# Mutational analysis of a nanobody against a DUF1929 domain-containing protein

The target is a DUF1929 domain-containing protein, or possibly one domain of it: MISVLNFVELENRVVSVTYRNLMVKAKVVLVDRASGTQLADPVTTITSPMPVGSLRIRLPASVKPGTYFLMALNGHGDHVAKSAEFEIA

The starting binder is a nanobody, numbered sequentially along its chain: EVQLVESGGGVVQPGGSLRLSCAASGFTISDYFMSWVRQAPGKGPEWVSAISLRRGRTYYADSVKGRFTISRDNSKNTLYLQMNSLRPEDTALYYCAKDQSSDNERDKPISSQGTLVTVSS

Folding the sequences together gives this model.
Amino acid sequence: MISVLNFVELENRVVSVTYRNLMVKAKVVLVDRASGTQLADPVTTITSPMPVGSLRIRLPASVKPGTYFLMALNGHGDHVAKSAEFEIA
Amino acid sequence: EVQLVESGGGVVQPGGSLRLSCAASGFTISDYFMSWVRQAPGKGPEWVSAISLRRGRTYYADSVKGRFTISRDNSKNTLYLQMNSLRPEDTALYYCAKDQSSDNERDKPISSQGTLVTVSS
């Protein structure tokens, strides 16, 4: 089974994305494309037992302008899905 | 309270059409990423389609592109799935779902109970 983060969209500092094959408690983190630096705290955690769904994520105010993507981590901390890149202004 | 109630399922012949409706109460659908999900007998859930908040950009699984259309009517707070050119493999329980929000504990992901679509001759 392949985990997916797809159809990422940003509007008014809210990131929306669909997911497939992510387990409850899987973590979603924000990664700065240029530096490869991941924000310390996950921007959300999967709370539904359904292996499919969508997320609406309000970005922390501290996030600076730049190019980012989302990364999903399983319960073992493995990187299991990466979204397309998006621009934060 | 927050509720999603779907309707419009039924039995249809291959090549036929159905329109599913999903009426929302307790929240405004245009503020959320809303989706249709289906589950065929003996299979896991499959994401079908979604419509984004506010701007209404639409997304589809490859298996339904060109045949299904997601839409919403904000004045009725209702989500729709128009299904055309139906095939036996579209047979499934269809339900709508509201996104999970990171900024409101009460915005848990919520889905409807589902409506059965059966495509058979």

All structures, and all judgements of whether a mutation strengthens, weakens or preserves binding, are computed rather than measured.

(1) The first trial introduces Leu53Pro and Arg54Ser into the starting binder, the initial reference. Leu53 grazes target Glu11, Ser16 and Arg56, and Arg54 grazes Glu11. According to the prediction, the pair makes the binder worse at holding the target. No reliable pose emerges, and such faint contacts do not explain the loss, although proline may distort the loop.

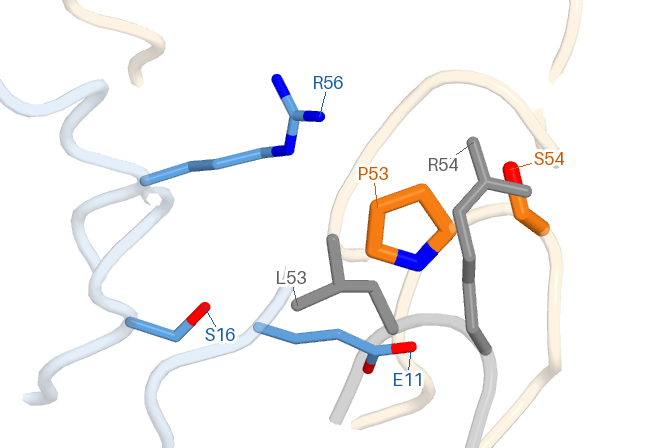
Leu53Pro and Arg54Ser near target Glu11, Ser16 and Arg56, with old side chains gray, new ones orange and target residues blue. Each close-up shows one of several predicted models, with close polar atoms joined by dashes; some don't hold up in repeat predictions, and the text doesn't count them.

(2) Gln100Trp and Ser102Pro alter the binder's third hypervariable loop. Gln100 hydrogen-bonds to target Thr44, Thr45 and Thr47 and pairs its backbone with Ser54 and Arg56, while Ser102 bonds to the target backbone at Arg56 and Arg58. If these mutations are made, predicted binding goes up, and the variant becomes the reference. Trp100 keeps the backbone pairing, bonds to target Tyr19 and lies against Tyr19, Thr47, Ser48 and Leu55, while Pro102 meets Thr44 and Leu55. Together they probably bury more nonpolar surface.

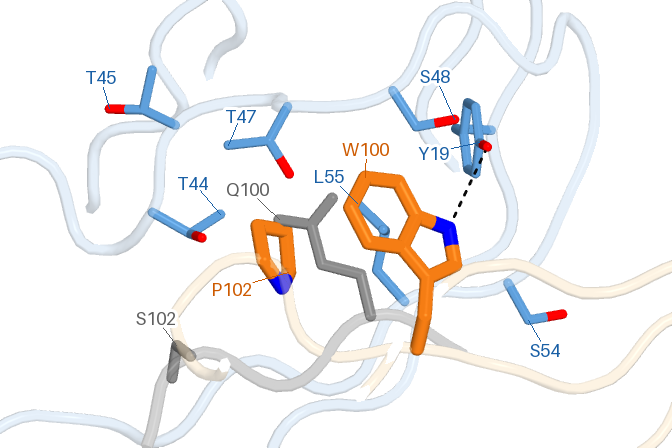
Gln100Trp and Ser102Pro with target Tyr19, Thr44, Ser48 and Leu55.

(3) Trp100Gln and Pro102Ala replace both rings resting on target Leu55. With these mutations, modelled binding comes out far weaker than for the reference. The variant cannot be placed confidently, and the lost packing is a likely cause.

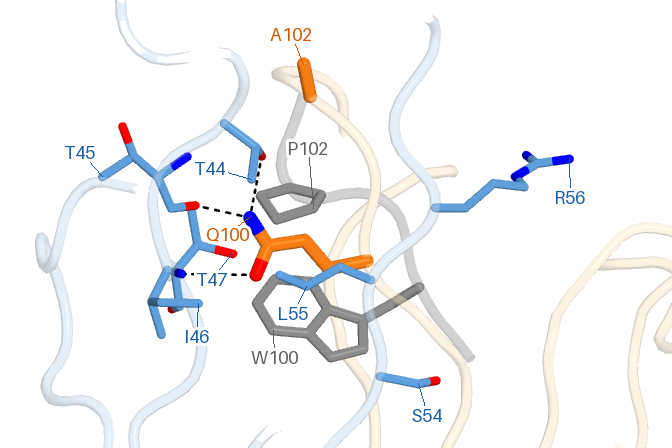
Trp100Gln and Pro102Ala with target Thr44, Thr47 and Leu55.

(4) Asp107Gln removes a salt bridge to target Arg56, and Pro109Asp replaces a ring lying against target Ser48 and Met50. Relative to the reference, the pair is predicted to be highly detrimental. The new contacts are uncertain, but a carboxylate would poorly suit the nonpolar methionine.

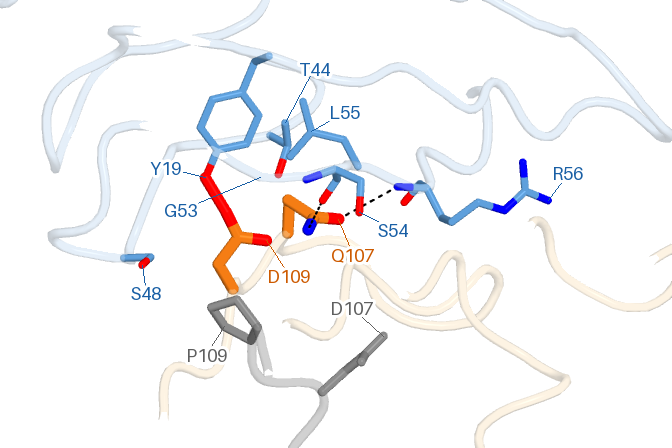
Asp107Gln and Pro109Asp with target Ser48 and Arg56.

(5) Ser35Lys and Ser52Asn enlarge serines that only brush target Ser54 and Glu9, respectively. Following these mutations, computed binding is greatly reduced. No dependable pose results, perhaps because the larger side chains crowd the interface.

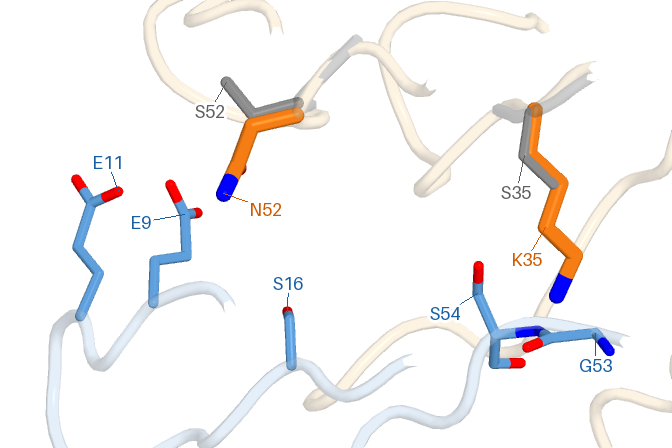
Ser35Lys and Ser52Asn, laid onto the earlier pose, with target Glu9 and Ser54.

(6) Ser101Ala and Pro102Glu change a serine bonded to the backbone of target Arg56 and the proline beside target Thr44 and Leu55. So mutated, the binder is expected to bind much less readily. Its placement is unclear, though exchanging a rigid ring for a flexible acid may loosen the loop.

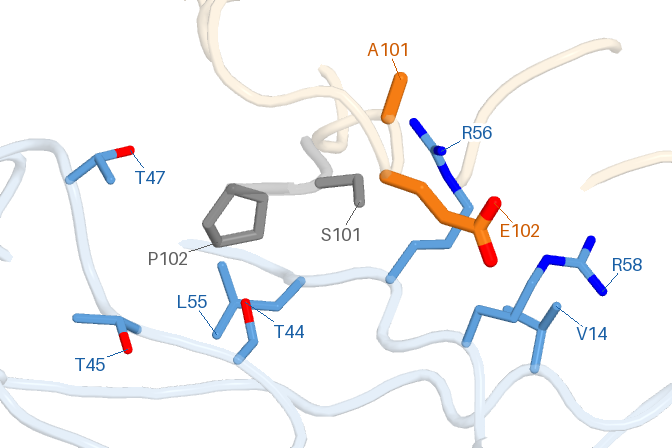
Ser101Ala and Pro102Glu, laid onto the earlier pose, with target Thr44, Leu55 and Arg56.

(7) Ser52Glu and Ser101Lys place charges where serines adjoin target Glu9 and Arg56, respectively. According to the prediction, they make the binder far worse at holding the target. No trustworthy pose is available, but each new side chain would face a like charge, suggesting repulsion.

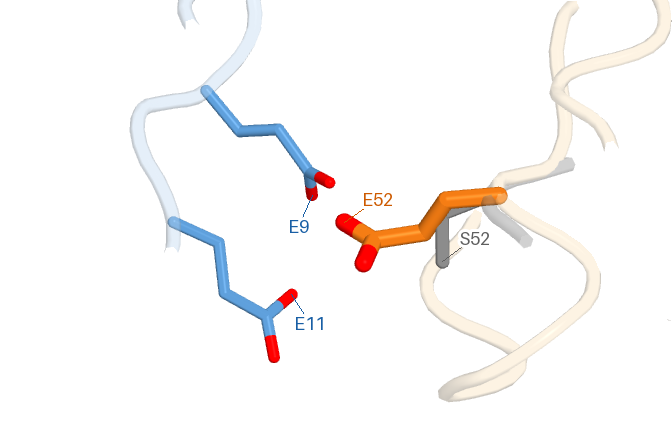
Ser52Glu, laid onto the earlier pose, with target Glu9 and Glu11.

(8) Tyr32Asn replaces a ring leaning on target Arg56, and Arg106Asp reverses a charge with no lasting target contact. If both are made, predicted binding rises sharply, and they join the reference. Asn32 hydrogen-bonds to Arg56, Asp106 still has no stable partner, and binder Arg55 loses its salt bridge to target Glu11. The new bond may help, as may a more negative loop near the target's arginines, but the effects are not separated.

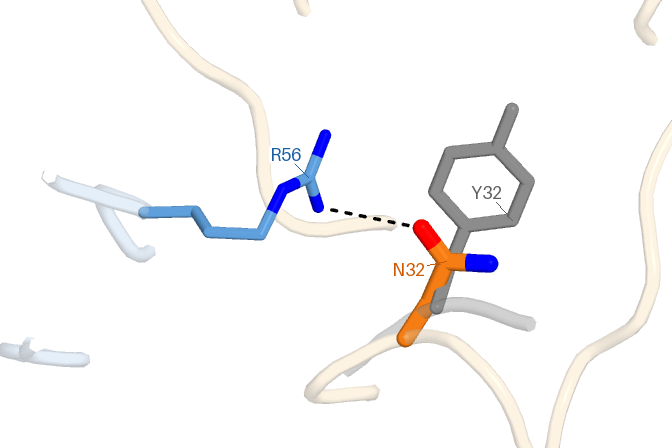
Tyr32Asn with target Arg56.

(9) Tyr59Arg, Asp99Tyr and Ile110Leu are combined. Tyr59 contacts target Phe7 and bonds to Glu9, Asp99 forms a salt bridge with target Arg56, and Ile110 skims target Met50. With these mutations, modelled binding comes out much weaker than for the reference. The pose is unresolved, but losing the interactions at 59 and 99 plausibly contributes.

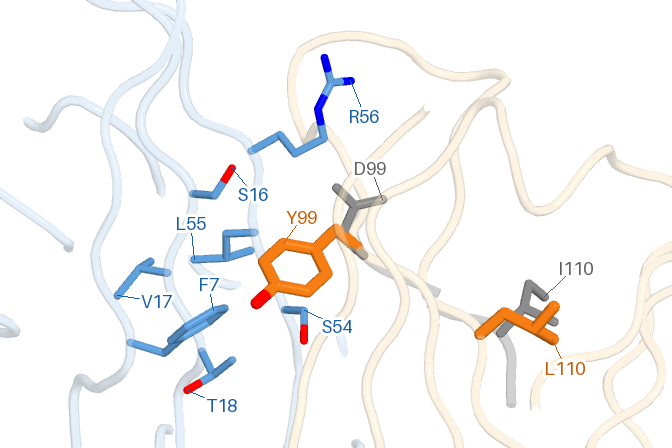
Asp99Tyr and Ile110Leu with target Phe7, Ser54 and Arg56.

(10) Trp100Gln and Pro102Glu replace the indole bonded to target Tyr19 and the proline now touching target Thr45, Ile46 and Leu55. The pair is predicted to be strongly detrimental. Gln100 regains its bonds to the target threonines and Glu102 touches Thr44, but binder Ser101 and Asp103 lose hydrogen bonds. The recovered polar contacts apparently cannot replace the rings' packing.

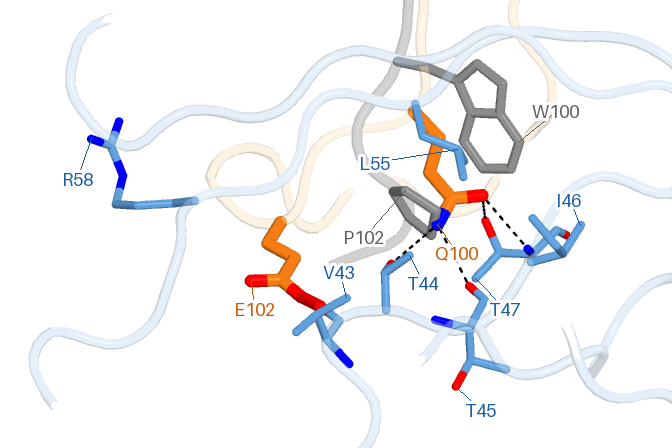
Trp100Gln and Pro102Glu with target Thr44, Thr45, Thr47 and Leu55.

(11) Trp100Phe and Pro102Leu keep both residues beside target Leu55 nonpolar. Following these mutations, computed binding is severely reduced. No convincing pose appears. Hydrophobicity alone seems insufficient, since phenylalanine cannot hydrogen-bond to target Tyr19 and leucine lacks proline's rigidity.

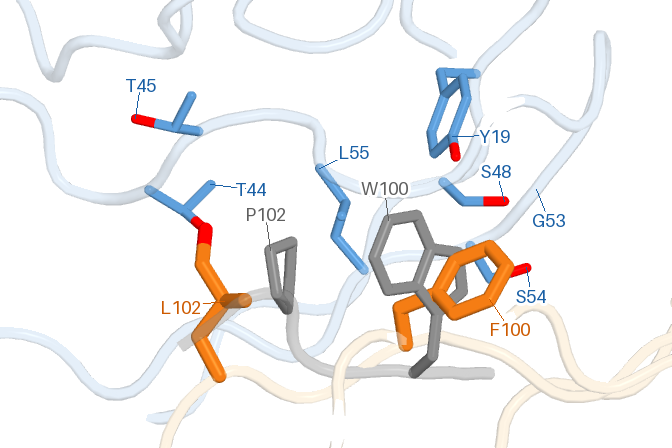
Trp100Phe and Pro102Leu with target Tyr19, Thr44 and Leu55.

(12) Arg54Ala trims a side chain grazing target Glu11, and Ser101Asp replaces the serine bonded to target Arg56. The mutated binder is expected to bind about as before, so the reference stands. Asp101 loses the hydrogen bond but stays against Arg56, where charge attraction may compensate.

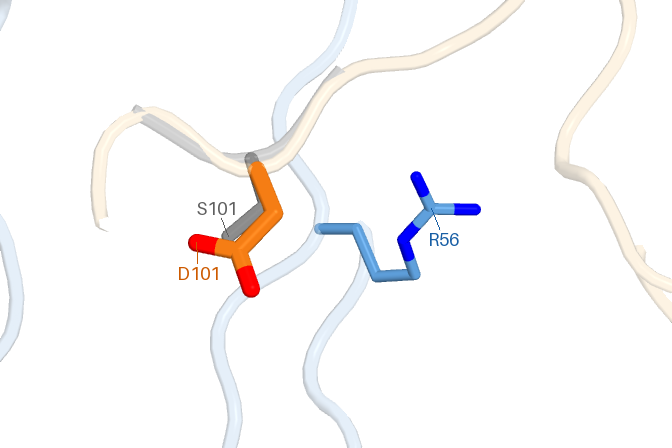
Ser101Asp with target Arg56.

(13) Ser52Thr alters a serine bonded to target Glu9, and Trp100Gly removes the indole contacting target Tyr19, Ser48 and Leu55. According to the prediction, the binder becomes far worse at holding the target. Its position is uncertain; the missing indole is a likely cause, though branching at 52 may contribute.

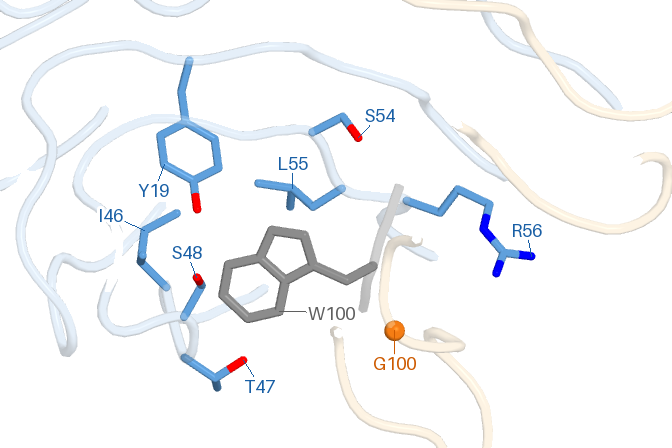
Trp100Gly with target Tyr19, Ser48 and Leu55.

(14) Trp100Gly, Pro102Ser and Asp103Glu replace both rings on target Leu55 and an aspartate bonded to target Thr44. If all three are made, predicted binding goes down. Gly100 retains only the backbone pairing, Ser102 bonds to the target backbone at Arg56 and Arg58, and Glu103 forms a salt bridge with Arg58. These contacts may partly offset the lost packing.

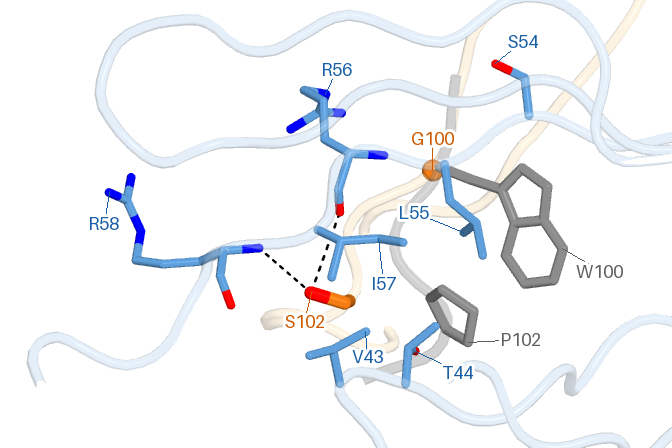
Trp100Gly and Pro102Ser, with the old binder laid onto the new pose, near target Leu55, Arg56 and Arg58.

(15) Trp100Met and Pro102Val again change the residues facing target Tyr19, Ile46 and Leu55. With this pair, modelled binding comes out far weaker than for the reference. No pose is well supported, but the result again suggests that shape matters beyond nonpolar character.

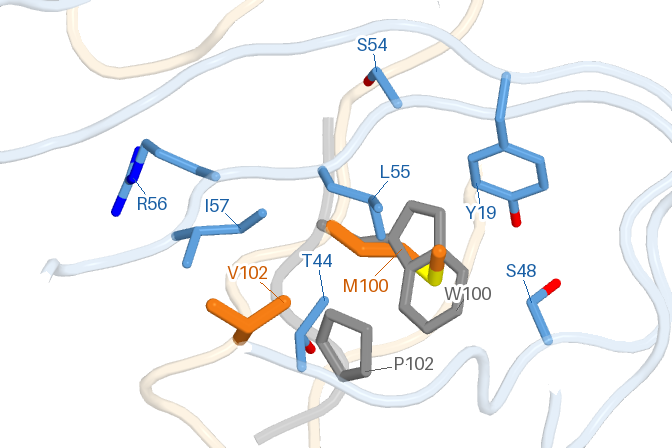
Trp100Met and Pro102Val with target Tyr19, Thr44 and Leu55.

(16) Ser52Gly, Ser101Thr and Asp103Ser change residues hydrogen-bonded to target Glu9, Arg56 and Thr44, respectively. The set is predicted to be roughly neutral and is not retained. Those bonds fade, while the backbones of binder Asp31 and Leu53 bond to target Arg56 and Glu9, so the original interactions appear replaceable.

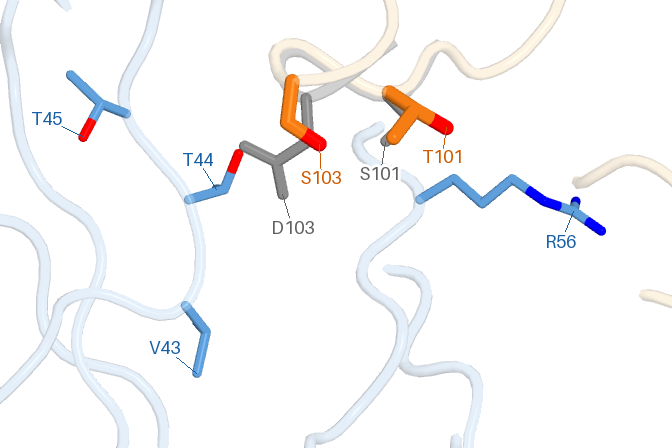
Ser101Thr and Asp103Ser with target Thr44 and Arg56.

(17) Asn32His, Asp99Gln and Ser101Asp all change partners of target Arg56, which Asp99 holds by a salt bridge and the others by hydrogen bonds. Following these mutations, computed binding is enhanced, and all three enter the reference. His32 still bonds to Arg56, Gln99 bonds to target Ser16, Arg56 and the Leu55 backbone, and Asp101 forms a salt bridge with target Arg58. Binder Lys98 also no longer sits near the like-charged Arg56. The wider polar network probably helps, though no single mutation can be credited.

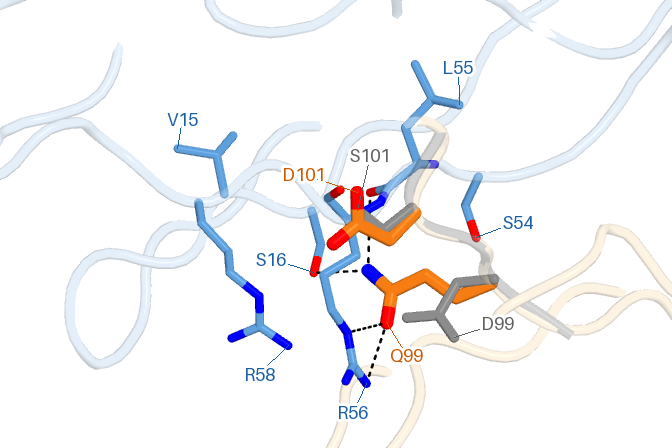
Asp99Gln and Ser101Asp with target Ser16, Leu55, Arg56 and Arg58.

(18) Ser30Arg, Gln99Asp and Pro102Val change a serine without lasting contacts, the glutamine linking target Ser16, Leu55 and Arg56, and the proline against target Thr44, Ile46 and Leu55. So mutated, the binder is expected to bind far less readily. Arg30 finds no stable partner, Asp99 recovers its salt bridge but loses glutamine's hydrogen bonds, and Val102 misses Ile46. Either loss could matter.

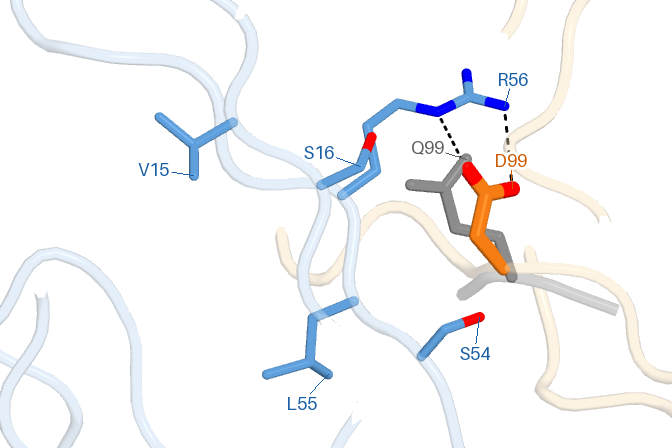
Gln99Asp with target Ser16, Leu55 and Arg56.

(19) Ala50Gln enlarges a residue brushing target Thr18, and Gln99Trp replaces the amide bonded to target Ser16, Leu55 and Arg56. According to the prediction, they make the binder much worse at holding the target. Without a reliable pose, crowding and lost hydrogen bonds remain conjectures.

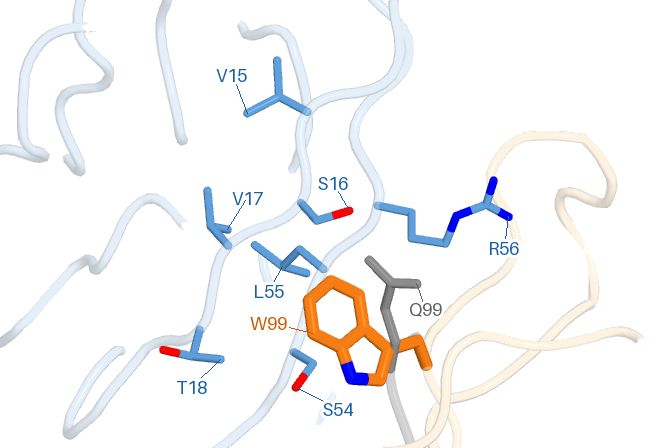
Gln99Trp with target Ser16, Thr18 and Arg56.

The best design, from trial 17, carries Tyr32His, Asp99Gln, Gln100Trp, Ser101Asp, Ser102Pro and Arg106Asp. Its interface is modelled confidently, and it is predicted to bind far better than the starting nanobody.

Its sequence is: EVQLVESGGGVVQPGGSLRLSCAASGFTISDHFMSWVRQAPGKGPEWVSAISLRRGRTYYADSVKGRFTISRDNSKNTLYLQMNSLRPEDTALYYCAKQWDPDNEDDKPISSQGTLVTVSS

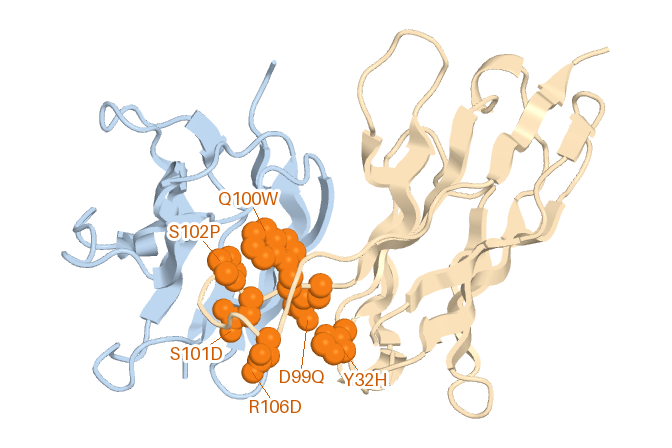
The final complex, with the target pale blue, the binder pale orange and side chains differing from the start as orange spheres.

The predictions favor a binder whose third loop pairs with the target strand from Ser54 to Arg56 and covers Leu55. Binder Trp100 and Pro102 do this together, with the indole also bonding to target Tyr19, and every variant that replaces either fares worse. Target Arg56 and Arg58 appear to prefer polar or acidic company, supplied by binder His32, Gln99 and Asp101, and perhaps by Asp106 at a distance. Around this core, binder Phe33, Trp47 and Tyr59 provide aromatic packing across target Phe7, Ser16 and Thr18, and binder Pro109 covers target Met50. Although the mutations are always assessed in combination, the predictions argue against added bulk at binder positions 35, 50 and 52, aromatic residues at 99, an acid at 109, and like charges facing target Glu9 or Arg56.